Designing a minibinder against an archaeal DUF424 domain-containing protein

The target is a DUF424 domain-containing protein from Archaea.

Target sequence: MICARIISSDAGSILAACDKELLGKTFSEGDISLTVDENFYGNEEVDAETFKEMLKSSGIANLVGENCVSIAIELGLVTEKTVLKIEGIPHAQILNL

Starting binder sequence: MSFKPSEAVRKLFKLLSEDDAAFFDDFLEKGGSFRDPREFRRMLKVIRKILEENGVSEKKRDAFIEYVEIYYEFHGNISPAMIINLLENFLQ

Modelled complex:
Amino acid sequence: MICARIISSDAGSILAACDKELLGKTFSEGDISLTVDENFYGNEEVDAETFKEMLKSSGIANLVGENCVSIAIELGLVTEKTVLKIEGIPHAQILNL
Amino acid sequence: MSFKPSEAVRKLFKLLSEDDAAFFDDFLEKGGSFRDPREFRRMLKVIRKILEENGVSEKKRDAFIEYVEIYYEFHGNISPAMIINLLENFLQ
């Protein structure tokens, strides 16, 4: 399951989404620390089709987890080269500005 | 252990002034904690210069900076590796 929310800004909508099982967890590798904060990613579950529509309509996306990131790769919104891995957890930041 | 920038980021160093490049390099070597709000604002100015030197429009530069600010506001920190990943994703 995927949790997702929209954060509105002057520059447009930011999609913050994560795989549900990752909510509240912190991953660290070297100098990188990533907390999957419910305040940023929300706790509202969306199905894959809704998530795809949110991805297509958002100019900025912050994604954590294999399900979220693999969908974004399949849609051509990010490549494997730019996906960050933290304790094996994929993290992608999409800026289609 | 210091973070080693990608080929794309190494090219970005060539476009910065000597002072800005030194600031960015020093921050990478120190492991990149923004403990002082003035350091974060300095980093935003460096990022904006990098984007400008790469031909990024003012509107897109403003959007990029706003996202970084929002990220920082929610997380309370942003590491150099995260900043470099953002730049690589955007300038690719």
């Amino acid at each position: 399951m995927i949790c997702a929310r929209i954060i509105s800004s002057d520059a447009g909508s930011i999609l913050a989404a994560c795989d549900k099982e990752l909510l509240g967890k912190t991953f660290s590798e070297g100098d990188i620390s990533l907390t999957v904060d419910e305040n940023f990613y929300g706790n509202e579950e969306v199905d894959a089709e809704t998530f795809k529509e949110m991805l297509k309509s958002s100019g900025i996306a912050n994604l954590v987890g294999e399900n979220c990131v693999s969908i974004a790769i399949e849609l051509g919104l990010v490549t494997e080269k730019t996906v960050l891995k933290i304790e094996g957890i994929p993290h992608a930041q999409i800026l289609n500005l | 252990m210091s973070f080693k920038p990608s080929e794309a980021v190494r090219k970005l160093f060539k476009l910065l002034s000597e002072d800005d490049a030194a600031f960015f390099d020093d921050f990478l070597e120190k492991g990149g904690s923004f403990r002082d709000p003035r350091e974060f604002r300095r980093m935003l100015k460096v990022i904006r210069k990098i984007l400008e030197e790469n031909g990024v429009s003012e509107k897109k530069r403003d959007a990029f900076i706003e996202y970084v600010e929002i990220y920082y506001e929610f997380h309370g920190n942003i590491s150099p590796a995260m900043i470099i990943n953002l730049l690589e994703n955007f300038l690719q």

All structures and binding outcomes described here come from computed predictions, and none has been measured.

The first step, Gln92Tyr, is predicted to leave binding unchanged. Position 92 ends the binder chain, where neither side chain makes lasting contact with the target. The starting sequence remains the working design.

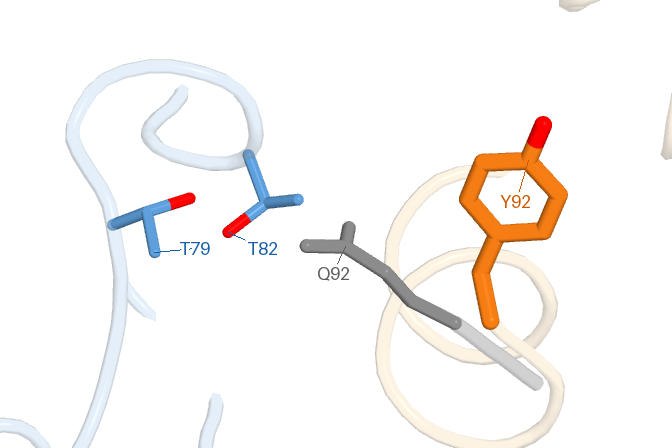
Gln92Tyr with target Thr79 and Thr82, showing the old side chain in gray, the new one in orange and target residues in blue. Each close-up shows one of several predicted models, with close polar atoms joined by dashes; the text follows the consensus of the predictions, so the two can differ.

Phe74Glu is predicted to weaken binding. In the binder's fourth helix, Phe74 lies against target Ile7, Asn39 and Phe40. Glutamate still reaches Phe40 and forms a salt bridge with target Arg5, but loses the other contacts. The charge pair apparently cannot replace a ring covering this partly hydrophobic patch, and Phe74 stays.

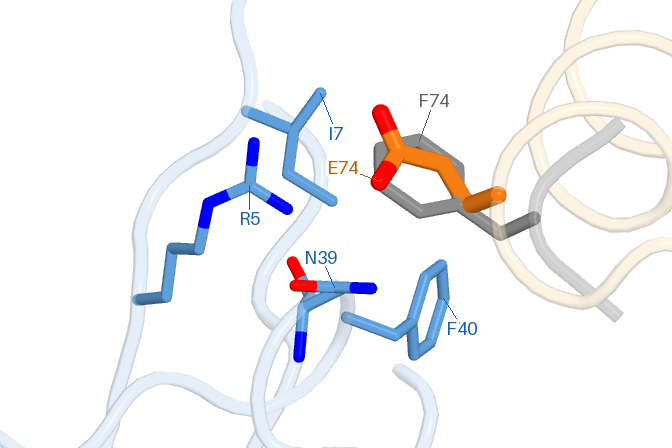
Phe74Glu with target Arg5, Ile7, Asn39 and Phe40.

Tyr67Lys is predicted to be severely damaging. Tyr67, also in the fourth helix, rests against target Ile14 and Ile60 and hydrogen bonds to target Asn62 and Gln93. With lysine, the binder cannot be placed reliably, so its new contacts are unknown. Tyrosine probably suits the site by combining a hydrophobic ring with a polar tip, and it is retained.

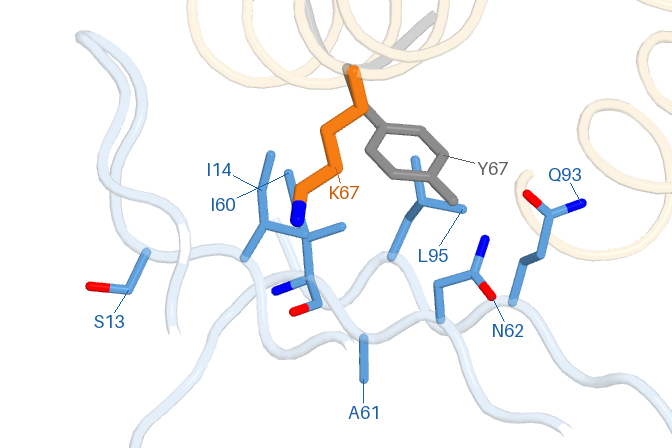
Tyr67Lys, overlaid on the earlier design's pose, with target Ile14, Ile60, Asn62, Gln93 and their neighbors.

Glu66Gln makes no appreciable difference to predicted binding. Binder Glu66 meets a target loop at Ser9 and Asp10 and hydrogen bonds to the backbone of Asp10 and Ala11, though its charge sits close to the like charge of Asp10. Glutamine removes that repulsion and bonds to Ser9 and the Ala11 backbone. The exchange seems to balance out and is not carried forward.

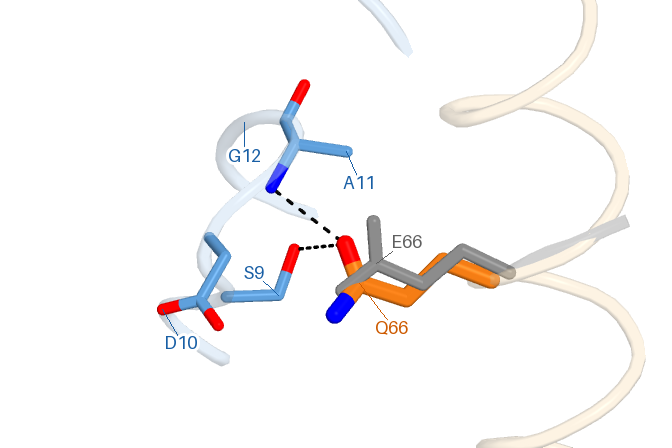
Glu66Gln with target Ser9, Asp10, Ala11 and Gly12.

Ala63Ser is predicted to be tolerated. Both small side chains touch target Leu97 from the fourth helix, and the added hydroxyl finds no hydrogen bond partner on the target. The working design keeps alanine.

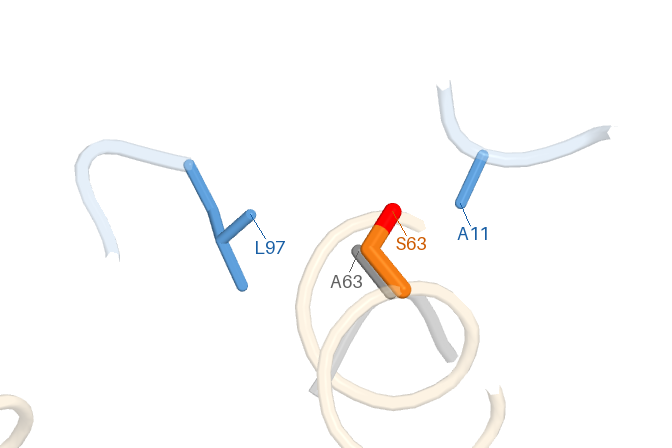
Ala63Ser with target Ala11 and Leu97.

The next step, Ile70Asn, is predicted to be damaging. Binder Ile70 sits against target Ile14, pairing two hydrophobic side chains. Asparagine keeps the contact, but a polar amide is probably a poor partner for that surface, so isoleucine stays.

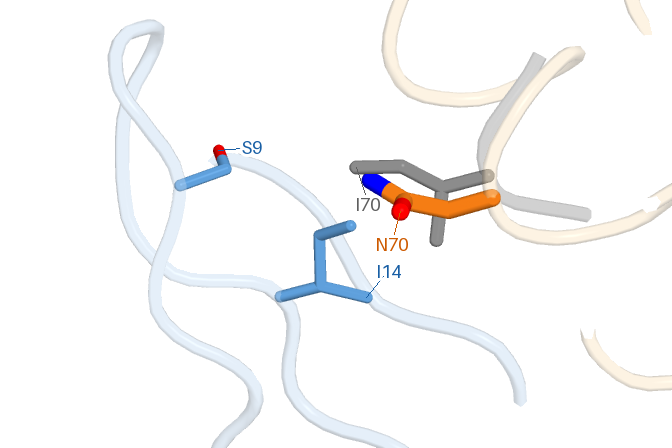
Ile70Asn with target Ser9 and Ile14.

With Ala63Tyr, predicted binding is about the same. Beyond target Leu97, the tyrosine reaches Ala11, Gly12, Ser13, Gly59 and Ile60, and hydrogen bonds to the backbone of the last three. Meanwhile binder Ile70 shifts from target Ile14 to Ile7, and binder Glu66 and Phe74 lose contact with target Asp10 and Ile7, respectively. These losses along the helix may offset the gains, and the substitution is set aside.

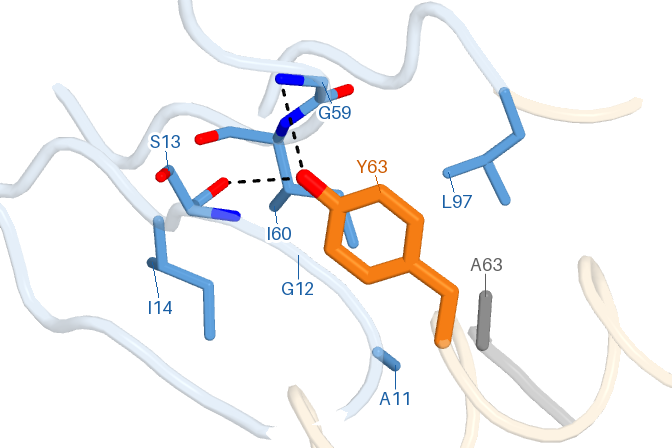
Ala63Tyr with target Ala11, Gly12, Ser13, Ile14, Gly59, Ile60 and Leu97.

Asn85Met is predicted to be tolerated. In the binder's fifth helix, Asn85 touches target Leu84 and hydrogen bonds to the backbone of target Thr82. Methionine gives up the bond but stays against Leu84, where its hydrophobic chain may compensate. Asn85 remains.

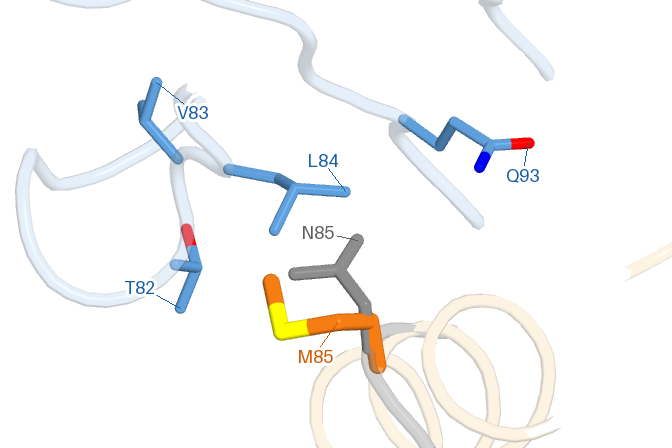
Asn85Met with target Thr82, Val83, Leu84 and Gln93.

Reversing a charge with Glu66Lys leaves predicted binding essentially unchanged. Lysine lies against target Ser9 and Ala11, loses glutamate's backbone hydrogen bonds and forms no salt bridge with target Asp10. Charge seems to matter little here, and the working design is unchanged.

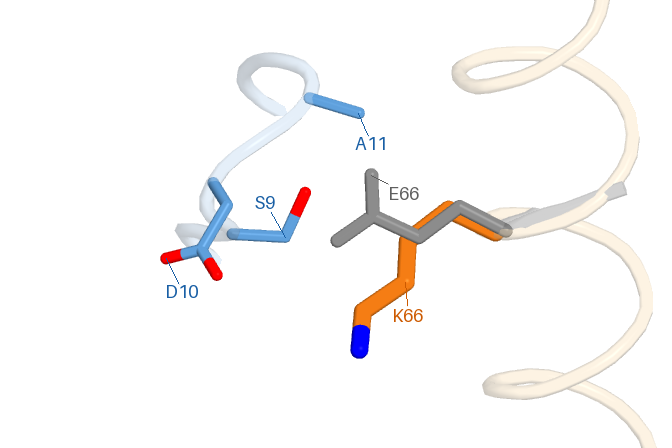
Glu66Lys with target Ser9, Asp10 and Ala11.

Phe90His is predicted to be neutral. Phe90, in the fifth helix, covers target Leu95 and Leu97. Histidine keeps Leu95 and hydrogen bonds to its backbone but lets go of Leu97, while binder Asn89 loses its bond to the target Gln93 backbone. The gains and losses appear to cancel, and phenylalanine is kept.

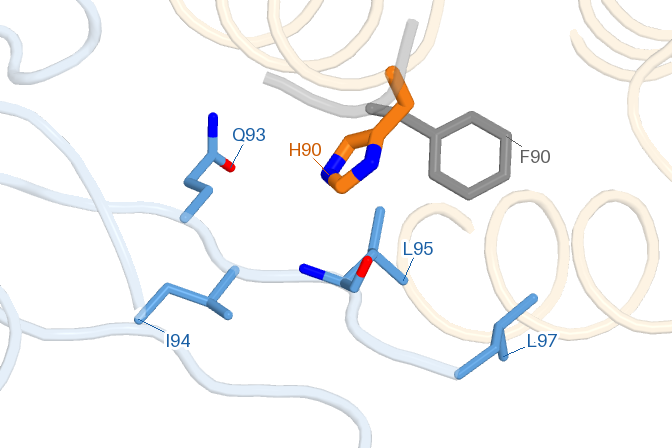
Phe90His with target Gln93, Ile94, Leu95 and Leu97.

Glu66Ser is also predicted to be tolerated. The short serine only grazes target Ser9 and Ala11, without glutamate's hydrogen bonds or its repulsion from target Asp10. Together with glutamine and lysine, it suggests that this position contributes little overall. Glu66 stays.

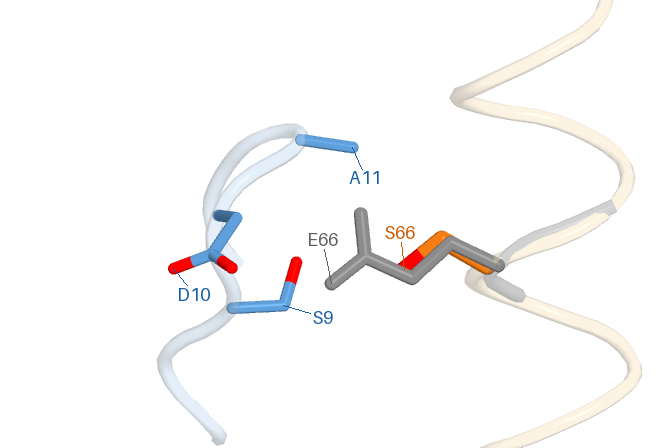
Glu66Ser with target Ser9, Asp10 and Ala11.

Asn89Val is predicted to strengthen binding. From the fifth helix, Asn89 hydrogen bonds to target Thr82 and the Gln93 backbone. Valine loses both bonds but sits against Thr82 and the target strand residues Ile94 and Leu95. Binder Phe64 also gains target Leu97, and binder Tyr67 settles against target Gln93 and Leu95, although binder Lys60 loses a hydrogen bond to the Leu97 backbone. Hydrophobic contact seems worth more here than the polar bonds it replaces. Val89 enters the working design.

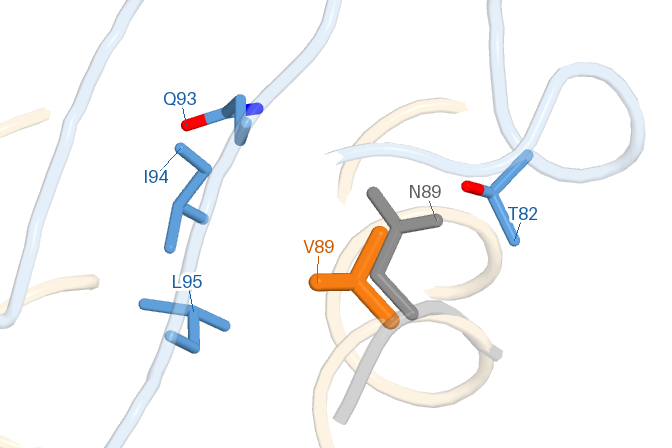
Asn89Val with target Thr82, Gln93, Ile94 and Leu95.

Phe3Tyr has no clear effect on predicted binding. Either ring, in a loop at the binder's start, touches target Leu84, and the hydroxyl adds no bond to the target. Elsewhere binder His75 loses contact with target Phe40. The substitution is not kept.

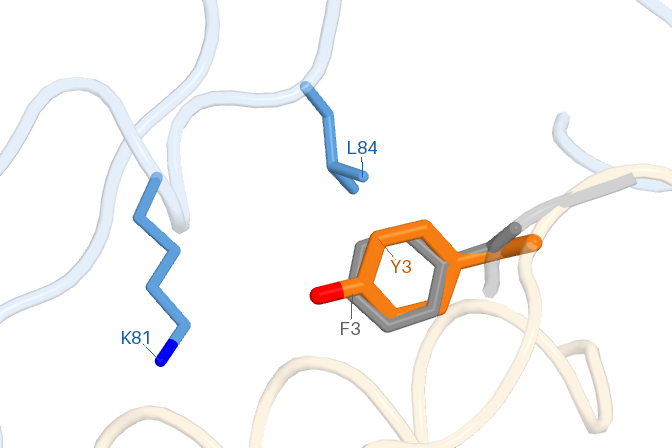
Phe3Tyr with target Lys81 and Leu84.

Ala81His is predicted to be advantageous. Ala81, in the fifth helix, touches only target Ile32. Histidine lies against both Ile32 and the neighboring target Asp31, bonding to Asp31 through side chain and backbone. Binder Ser79 and Met82 also come into contact with Ile32. A polar ring plausibly suits this pairing of an acidic and a hydrophobic residue, and His81 joins Val89 in the working design.

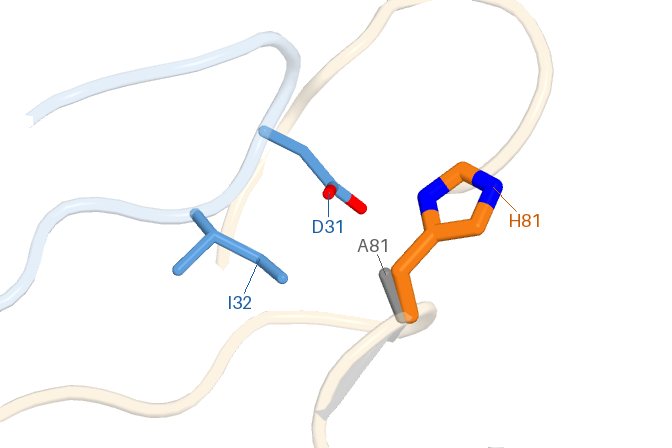
Ala81His with target Asp31 and Ile32.

Asn85Ser is predicted to weaken binding. Serine loses both the hydrogen bond to the target Thr82 backbone and the contact with target Leu84, and merely brushes target Gln93. Binder Ser79 also leaves target Asp31 and Ile32. Since methionine is tolerated in an earlier design, reaching Leu84 probably matters more than the bond itself. Asparagine is retained.

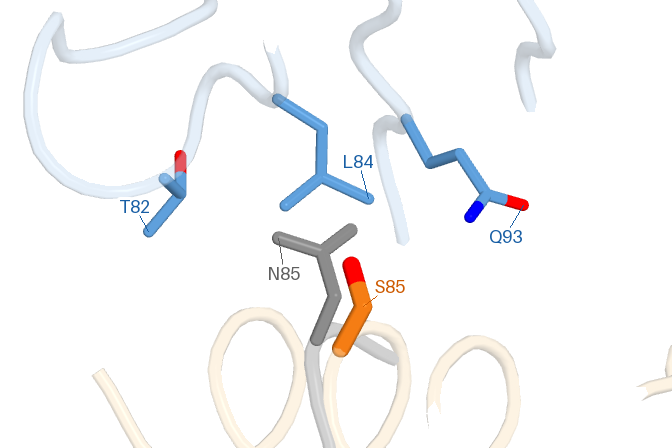
Asn85Ser with target Thr82, Leu84 and Gln93.

Predicted binding is weaker with Ile70Ala. Alanine is hydrophobic but hardly reaches target Ile14, which isoleucine contacts directly. Taken with the asparagine result, this suggests that the position needs both bulk and nonpolar character. Ile70 stays.

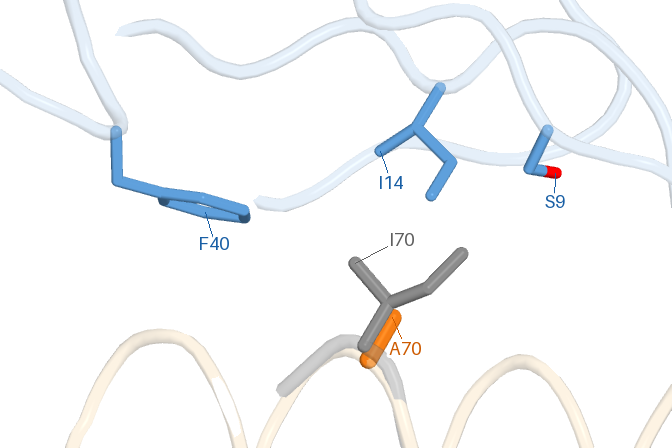
Ile70Ala with target Ser9, Ile14 and Phe40.

Glu88Thr is predicted to be damaging. Both residues only skim target Thr82 from the fifth helix, so their own contacts do not explain the result. Other contacts shift in both directions, including the loss of binder Ser79 from target Asp31 and Ile32. Threonine's lower preference for helices could contribute, but that is conjecture. Glu88 is kept.

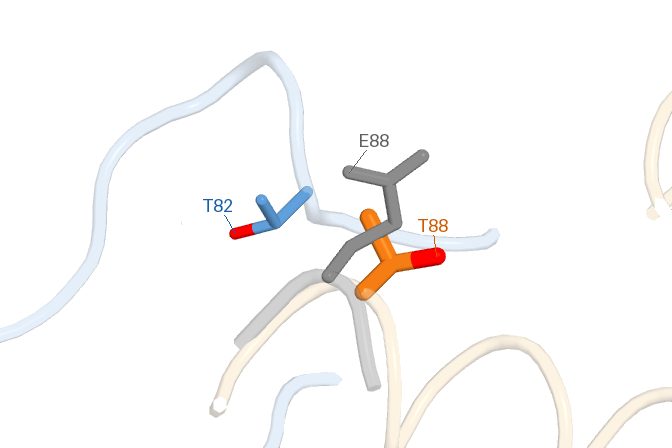
Glu88Thr with target Thr82.

His75Gln is predicted to strengthen binding. In the fourth helix, His75 touches target Phe40. Glutamine instead lies against target Leu34 and hydrogen bonds to the backbone of target Thr35, while binder Met82 loses contact with target His91. The flexible amide probably reaches the backbone of this strand more readily than the ring can. Gln75 is adopted into the working design.

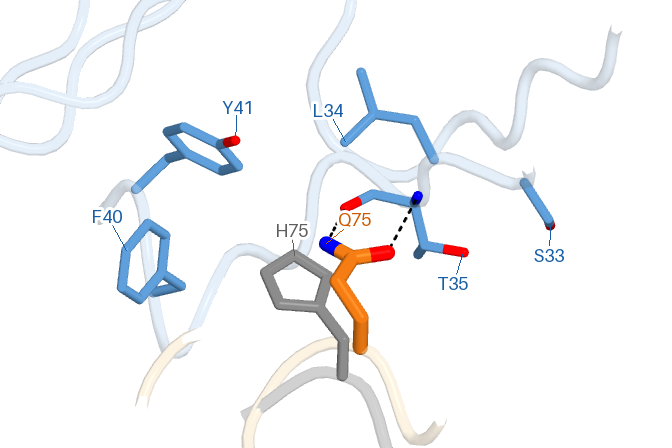
His75Gln with target Ser33, Leu34, Thr35, Phe40 and Tyr41.

The best design overall carries His75Gln, Ala81His and Asn89Val, and is predicted to bind far more strongly than the starting design, with a confidently modelled interface.

Final binder sequence: MSFKPSEAVRKLFKLLSEDDAAFFDDFLEKGGSFRDPREFRRMLKVIRKILEENGVSEKKRDAFIEYVEIYYEFQGNISPHMIINLLEVFLQ

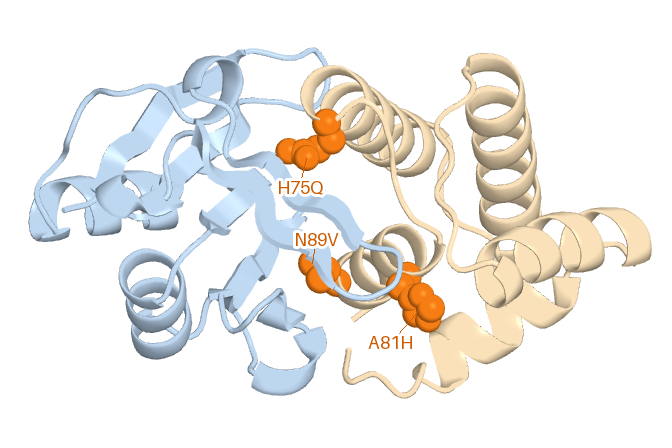
The whole final complex, with the target in pale blue, the binder in pale orange and side chains that differ from the start as orange spheres.

Against this target, the predictions favor a largely hydrophobic interface carried by the binder's fourth and fifth helices. Binder position 67 is the most sensitive of those tested, and suits a tyrosine that covers target Ile14 and Ile60 while bonding to Asn62 and Gln93. Position 70 favors a bulky nonpolar side chain against target Ile14, position 74 an aromatic ring against target Phe40, and position 89 a compact hydrophobic residue against target Ile94 and Leu95. Binder Phe64, Met82 and Leu86 add further hydrophobic contact, though they are untested.

Polar side chains are favored where they combine a hydrogen bond with close contact, as binder Gln75 does at target Leu34 and Thr35 and binder His81 does at target Asp31 and Ile32. Position 85 appears to need enough length to reach target Leu84. Binder positions 3, 63, 66, 90 and 92 accept the substitutions tried without predicted gain. The predictions argue against lysine at 67, glutamate at 74, small or polar residues at 70, serine at 85 and threonine at 88.